Side-chain changes in a minibinder for a DJ-1 family protein

The target is a DJ-1 family protein from Gammaproteobacteria.

Target sequence: MFFAIAPCWLKPLKQFHRSGRIVAAICAAPATVLVPHDIFPIGNMTGFPTLKDKIPAEQWQDKRVVWDARVKLLTSQGPGTAIDFGLKIIDLLVGREKAHEVASQLVMAAGIYNYYE

Starting binder sequence: NGVFVIILKLNMSKKERERTKRKLDRMLEESKPLSKPERLMVKTIKKIFEHYLDNMDDLGLENEVMVLIPSHDPN

Folding the sequences together gives this model.
């Protein structure tokens, strides 16, 4: 008996992909979840830069946020792109106006402003 | 399992929103072993999703996103 029990999220994840619902993954998750389980054998993606060699070269995009509408996959690189990632999810769910409302509130928070200055 | 999983829908009942908020709280608590940048990532995503959950309109459309966030440091 050498087979591991499948994670409880794996079947729902495959179902999201098969049904055309959106899957979003950030940081290590593209390389450690999506690729090993062959969830997206095609589709542009990104992930944590030090794990680039774990993602098929033909799928890798060196961008902060990658949305592949053909397969409904959103990916992002990591801590420095977390706001980009979260706002894109809101945009995809309810549209650009709600995402801008959230972004406006985040810009008023000192963290974003101080980072750029 | 190595990943936090959050599901967001266009329409979520009050009970679903409360359950998701509790998952977000657990995600932040369980992220304490992560590096400071990774914990900030988790906190940022939690804040964005809580804002969404607190300001939802009642729409008849079905849109869903499964969000995968690593629960372990990749390095």
């Amino acid at each position: 008996m050498f087979f591991a029990i499948a994670p409880c999220w794996l079947k729902p994840l495959k179902q999201f992909h098969r049904s055309g619902r959106i899957v979003a993954a950030i940081c290590a998750a593209p390389a450690t979840v999506l690729v090993p389980h062959d969830i997206f054998p095609i589709g542009n993606m990104t992930g944590f830069p030090t794990l680039k060699d774990k993602i098929p070269a033909e799928q890798w995009q060196d961008k902060r946020v990658v949305w592949d509408a053909r397969v409904k996959l959103l990916t992002s690189q990591g801590p420095g792109t977390a706001i980009d990632f979260g706002l894109k999810i809101i945009d995809l769910l309810v549209g650009r106006e709600k995402a801008h409302e959230v972004a406006s509130q985040l810009v008023m928070a000192a963290g974003i402003y101080n980072y750029y200055e | 399992n190595g990943v936090f999983v959050i599901i967001l829908k266009l329409n979520m009942s009050k009970k679903e929103r409360e359950r998701t908020k509790r998952k977000l709280d657990r995600m932040l608590e369980e992220s304490k072993p992560l590096s400071k940048p990774e914990r900030l990532m988790v906190k940022t995503i939690k804040k964005i999703f809580e804002h969404y959950l607190d300001n939802m309109d009642d729409l008849g459309l079905e849109n869903e996103v499964m969000v995968l966030i690593p629960s372990h440091d990749p390095n």

All structures and binding effects described here are computational predictions, not experimental measurements.

1. What happens with H51T, in the binder's second helix? Predicted affinity increases, and this becomes the best design so far. His51 lies against the target's Val102 and Gln105 and forms a hydrogen bond to Gln105. The smaller threonine touches both without that bond, and the binder's Asn55 now bonds to Gln105 instead. Binder Lys47 and Asn63 also settle against target Leu106 and Leu93, respectively, so the benefit may come from a better fit among the neighbours.

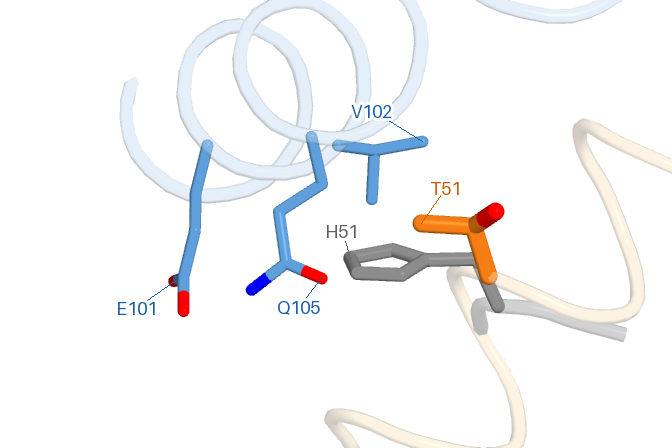
H51T is shown with target Glu101, Val102 and Gln105, with the old side chain in gray, the new one in orange and the target's residues in blue. Each close-up shows one of several predicted models, with close polar atoms joined by dashes; the description keeps to bonds found in a majority of the models.

2. How does the design respond to I7E+E64A, one change in each binder strand? The pair is disfavored by the calculation and is dropped. Both positions still touch the target's Phe16, but Ala64 loses the packing and salt bridge that glutamate makes with target Arg21. Glu7, meanwhile, puts a charge against an aromatic ring where isoleucine offers a nonpolar surface. Either could be costly, and this round cannot separate them.

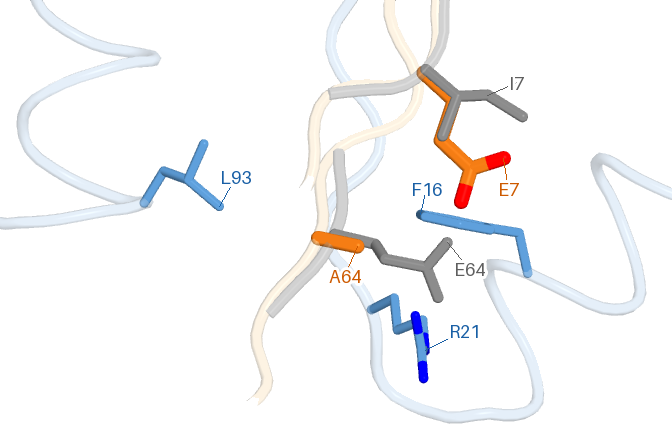
E64A and I7E are shown with target Phe16, Arg21 and Leu93.

3. What does E38M do in the second helix? Predicted affinity is about the same, so Glu38 stays. The glutamate only grazes the target's Cys27 and Pro79, whereas methionine rests against Cys27, and binder Pro74 gains a contact with target Phe48. The added nonpolar contact brings no clear benefit.

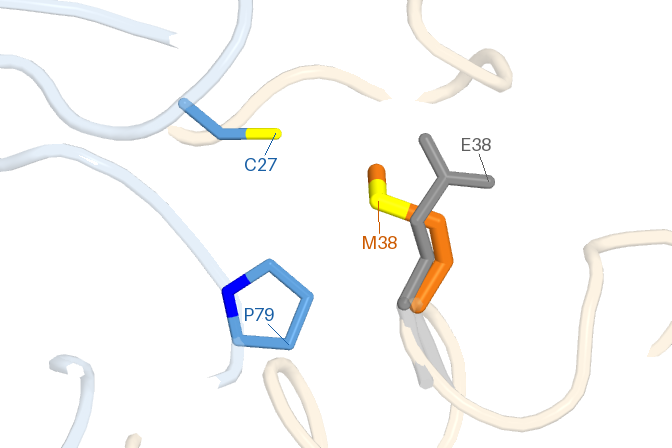
E38M is shown beside target Cys27 and Pro79.

4. What follows from M66R, in the binder's second strand? Predicted affinity decreases, and methionine is retained. Met66 lies against the target's Pro12, Leu13 and Phe16, while its backbone pairs with target Ile22 and Ala24. Arginine preserves that pairing and the contacts with Leu13 and Phe16, but trades packing against Pro12 for a hydrogen bond to its backbone. Binder Val5 also loses touch with target Trp9, as does binder Ile69 with target Ile26. The new bond probably cannot repay the cost of fitting a charged group into a hydrophobic patch.

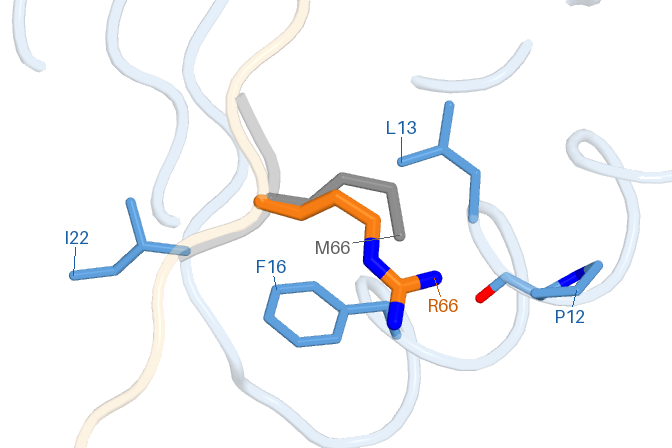
M66R is shown with target Pro12, Leu13, Phe16 and Ile22.

5. How does M41W+N55Q fare, in the second helix and the loop after it? It is strongly disfavored by the calculation, and neither change is kept. Met41 fits against the target's Ile26, Cys27, Gly78, Pro79 and Ala82, and tryptophan loses Gly78. Nearby, binder Pro37 leaves target Pro79, and binder Ile45 shifts from target Ile26 and Phe85 to Ala82, suggesting that the rigid ring displaces the helix. Gln55 also lacks the hydrogen bonds that Asn55 makes with target Lys98 and Gln105, so the loss cannot be assigned to either change alone.

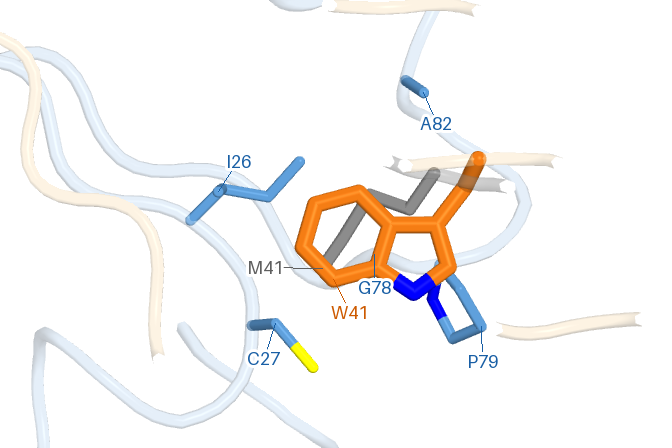
M41W is shown with target Ile26, Cys27, Gly78, Pro79 and Ala82.

6. What is the effect of E64Q, in the second strand? Predicted affinity decreases, so Glu64 remains. Glutamine keeps the packing against the target's Phe16 and Arg21 and the backbone pairing with Ile22, but a hydrogen bond replaces the salt bridge to Arg21. Because the two side chains are so alike in shape, the negative charge itself appears to matter.

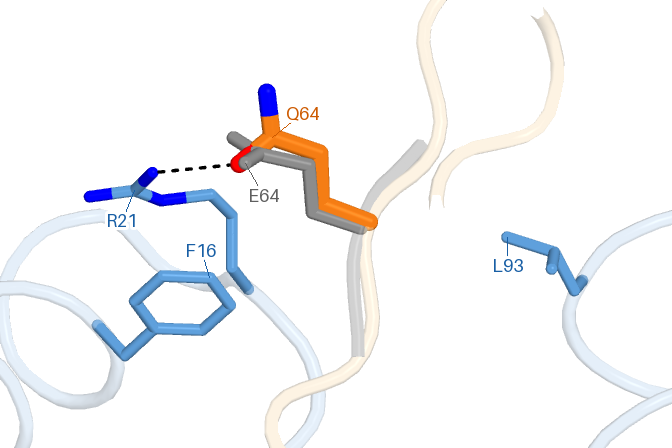
E64Q is shown with target Phe16, Arg21 and Leu93.

7. What about P37S+L59T, in the second helix and the loop leading to the second strand? The calculation favors the pair, and both join H51T in the best design so far. Ser37 touches the target's Pro79 just as proline does, and neither leucine nor threonine at binder position 59 makes a steady target contact. The contacts therefore do not explain the gain. Serine might ease the helix backbone, or threonine might suit an exposed loop, but neither is tested alone.

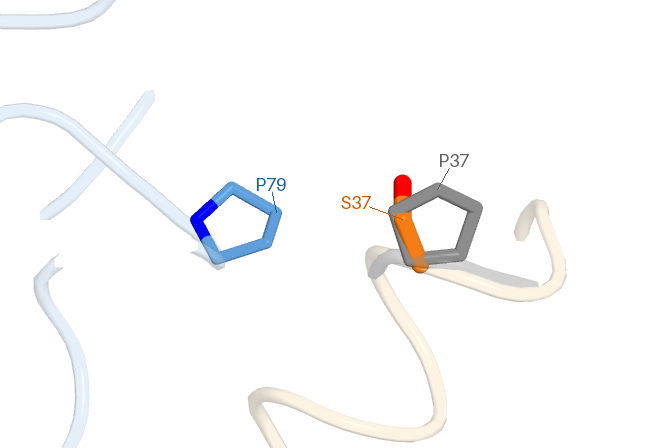
P37S is shown next to target Pro79.

8. How does L40W, in the second helix, compare? Predicted affinity decreases, and the change is set aside. Leu40 has no lasting contact with the target, while tryptophan reaches the target's Pro79 and Ile83. That extra packing does not account for the result, though the bulky ring may be awkward to accommodate at the edge of the interface.

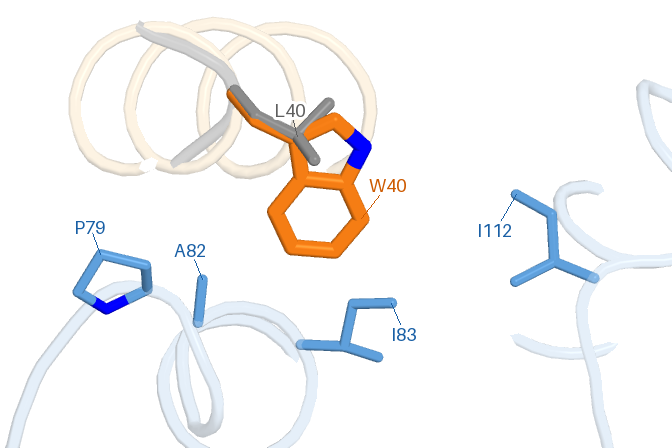
L40W is shown with target Pro79, Ala82, Ile83 and Ile112.

9. What comes of E50Y, farther along the same helix? It is disfavored by the calculation, leaving Glu50 in place. Neither residue steadily touches the target, so the contacts offer no explanation. One possibility is that glutamate, being readily solvated and comfortable in helices, supports the binder's own structure better.

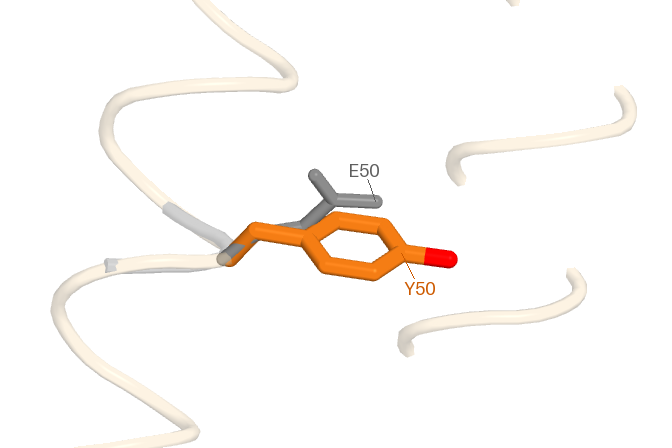
E50Y is shown with no target residue close enough to be drawn.

10. What does L10A do, in the loop after the first strand? Predicted affinity increases, and the change is carried forward. Leu10 presses against the target's Leu93 and Val94, which alanine hardly reaches. With the shorter side chain, binder Leu8 meets Leu93 and binder Leu61 meets Val94, so trimming one residue may let others sit better. The gain comes even though binder Pro74 loses target Ala28 and binder Asp57 approaches the like charge of target Glu101.

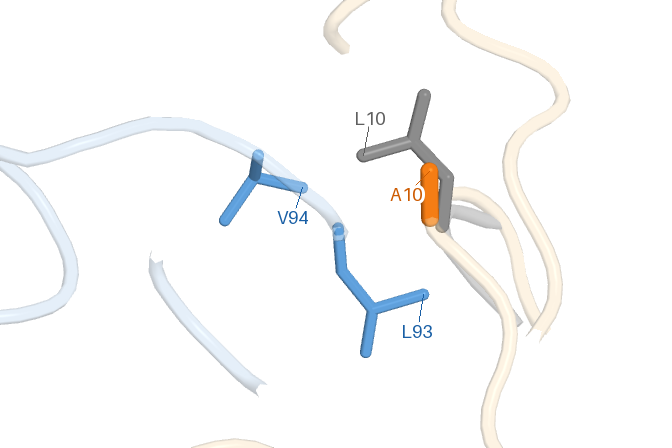
L10A is shown with target Leu93 and Val94.

11. How does N1A, at the binder's amino terminus, turn out? The calculation has no clear preference, and Asn1 is kept. Asparagine only brushes the target's Trp9 and Thr32, and alanine brushes Trp9 alone, so there seems to be little interaction to lose.

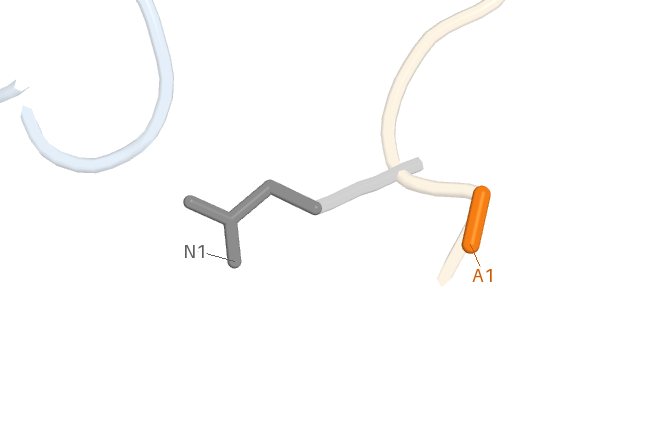
N1A is shown with the old binder laid onto the new pose and no target residue near enough to be drawn.

12. What happens with T59I, in the loop before the second strand? Predicted affinity holds about level, so the best design so far keeps Thr59. Threonine now skims the target's Val94, and isoleucine makes fuller hydrophobic contact with it. Binder Lys47 loses its contact with target Leu106, however, and the two effects may cancel.

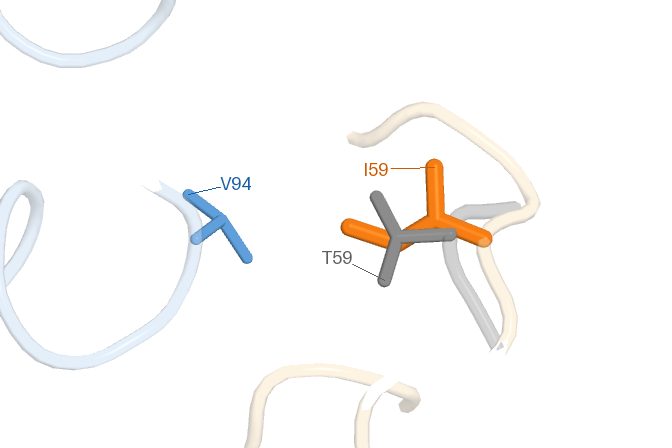
T59I is shown beside target Val94.

13. What is the result of N1D, which puts an acidic side chain at the terminus? Predicted affinity is essentially unchanged, and the change is not adopted. Faint contacts with the target's Trp9 and Thr32 give way to faint ones with its Pro7 and Trp9. Together with round 11, this suggests that the binder's first side chain contributes little.

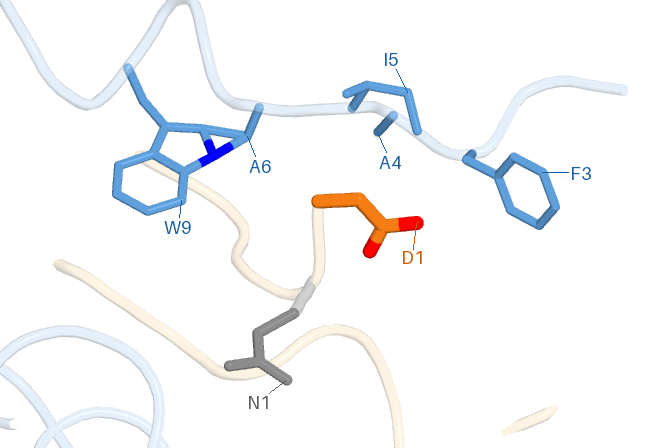
N1D is shown with target Phe3, Ala4, Ile5, Ala6 and Trp9, with the old binder laid onto the new pose.

14. How does L61V fare, shortly before the second strand? It is neither favored nor disfavored by the calculation, and Leu61 stays. Leucine rests on the target's Val94, while the shorter valine only just reaches Leu93 and Val94. Close packing by this loop residue appears dispensable, which cautions against crediting it alone for the gain in round 10.

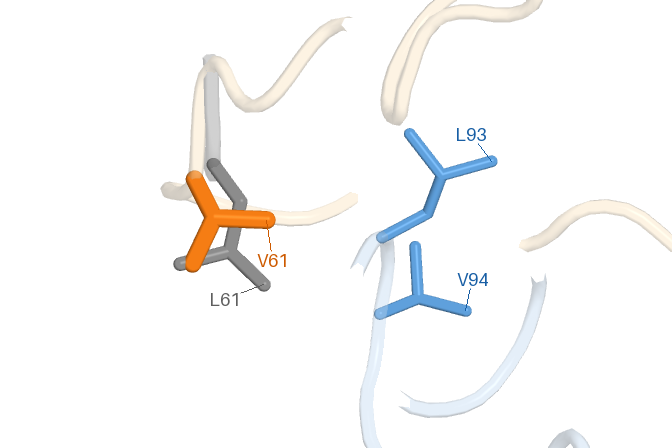
L61V is shown with target Leu93 and Val94.

15. What follows from N55V, just past the second helix? Predicted affinity hardly moves, so asparagine is retained. Valine keeps the backbone hydrogen bond to the target's Lys98, gives up the bond to Gln105 and lies against Glu101. Binder Asp57 is also no longer close to target Glu101, so new packing and less repulsion may offset the lost bond.

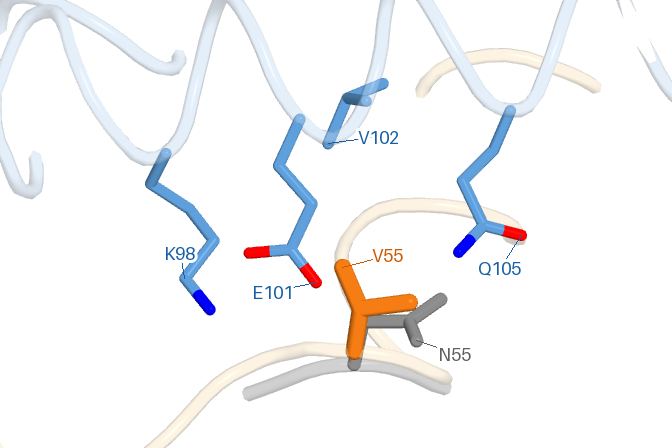
N55V is shown with target Lys98, Glu101, Val102 and Gln105.

16. What does V65I do, in the second strand? The calculation rates it about the same, and Val65 stays. Both side chains contact the target's Ile22, Ile89 and Leu93. Each is hydrophobic and branched near the backbone, which suits a strand, and the site seems to accept the extra carbon without rewarding it.

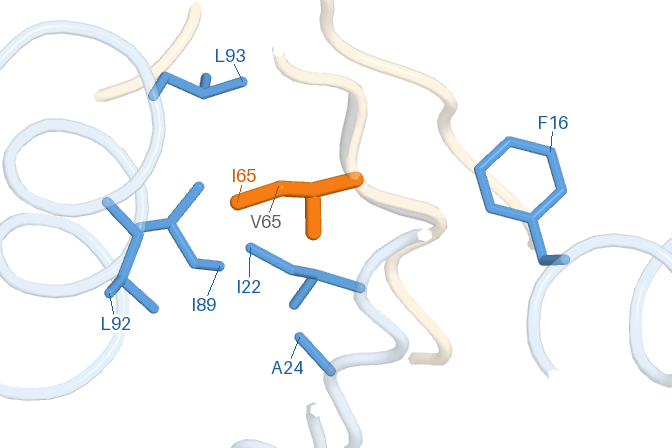
V65I is shown with target Phe16, Ile22, Ala24, Ile89, Leu92 and Leu93.

The best design overall is the one from round 10, carrying L10A+P37S+H51T+L59T. The calculation strongly favors it over the starting binder and predicts its interface with confidence.

Final binder sequence: NGVFVIILKANMSKKERERTKRKLDRMLEESKPLSKSERLMVKTIKKIFETYLDNMDDTGLENEVMVLIPSHDPN

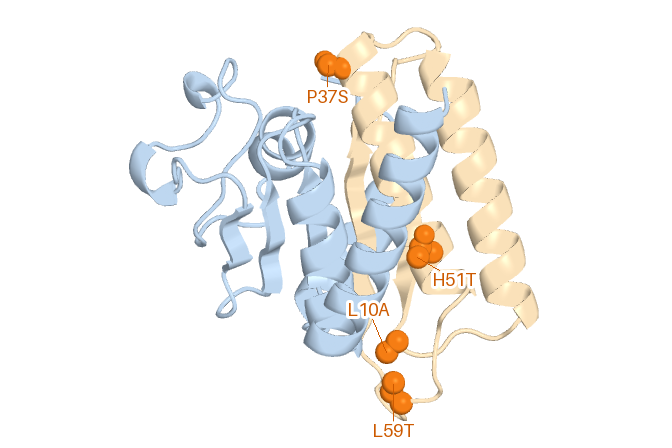
The whole final complex is shown with the target in pale blue, the binder in pale orange and the side chains that differ from the start as orange spheres.

What does this target want from a binder? The predictions favor a strand and a helix laid over a largely hydrophobic surface. The backbones of binder Glu64, Met66 and Leu68 pair with the target strand at Ile22, Ala24 and Ile26. Binder position 64 does best with a negative charge facing target Arg21, position 66 with a flexible nonpolar side chain against target Pro12, Leu13 and Phe16, and position 65 with either valine or isoleucine. In the binder's helix, Met41 fits beside target Ile26 and Pro79. Binder Thr44, Ile45, Ile48, Phe49 and Tyr52 cover the target helix running from Ala82 to Val94, although these positions are not varied.

Around that core, the predictions favor smaller side chains at binder positions 10 and 51, along with Ser37 and Thr59 as a pair. They are indifferent to the alternatives tried at positions 1, 38 and 61. They disfavor neutralizing Glu64, placing arginine at 66, introducing tryptophan at 40 or tyrosine at 50, and especially combining Trp41 with Gln55. Added contact alone is a poor guide to predicted affinity against this target.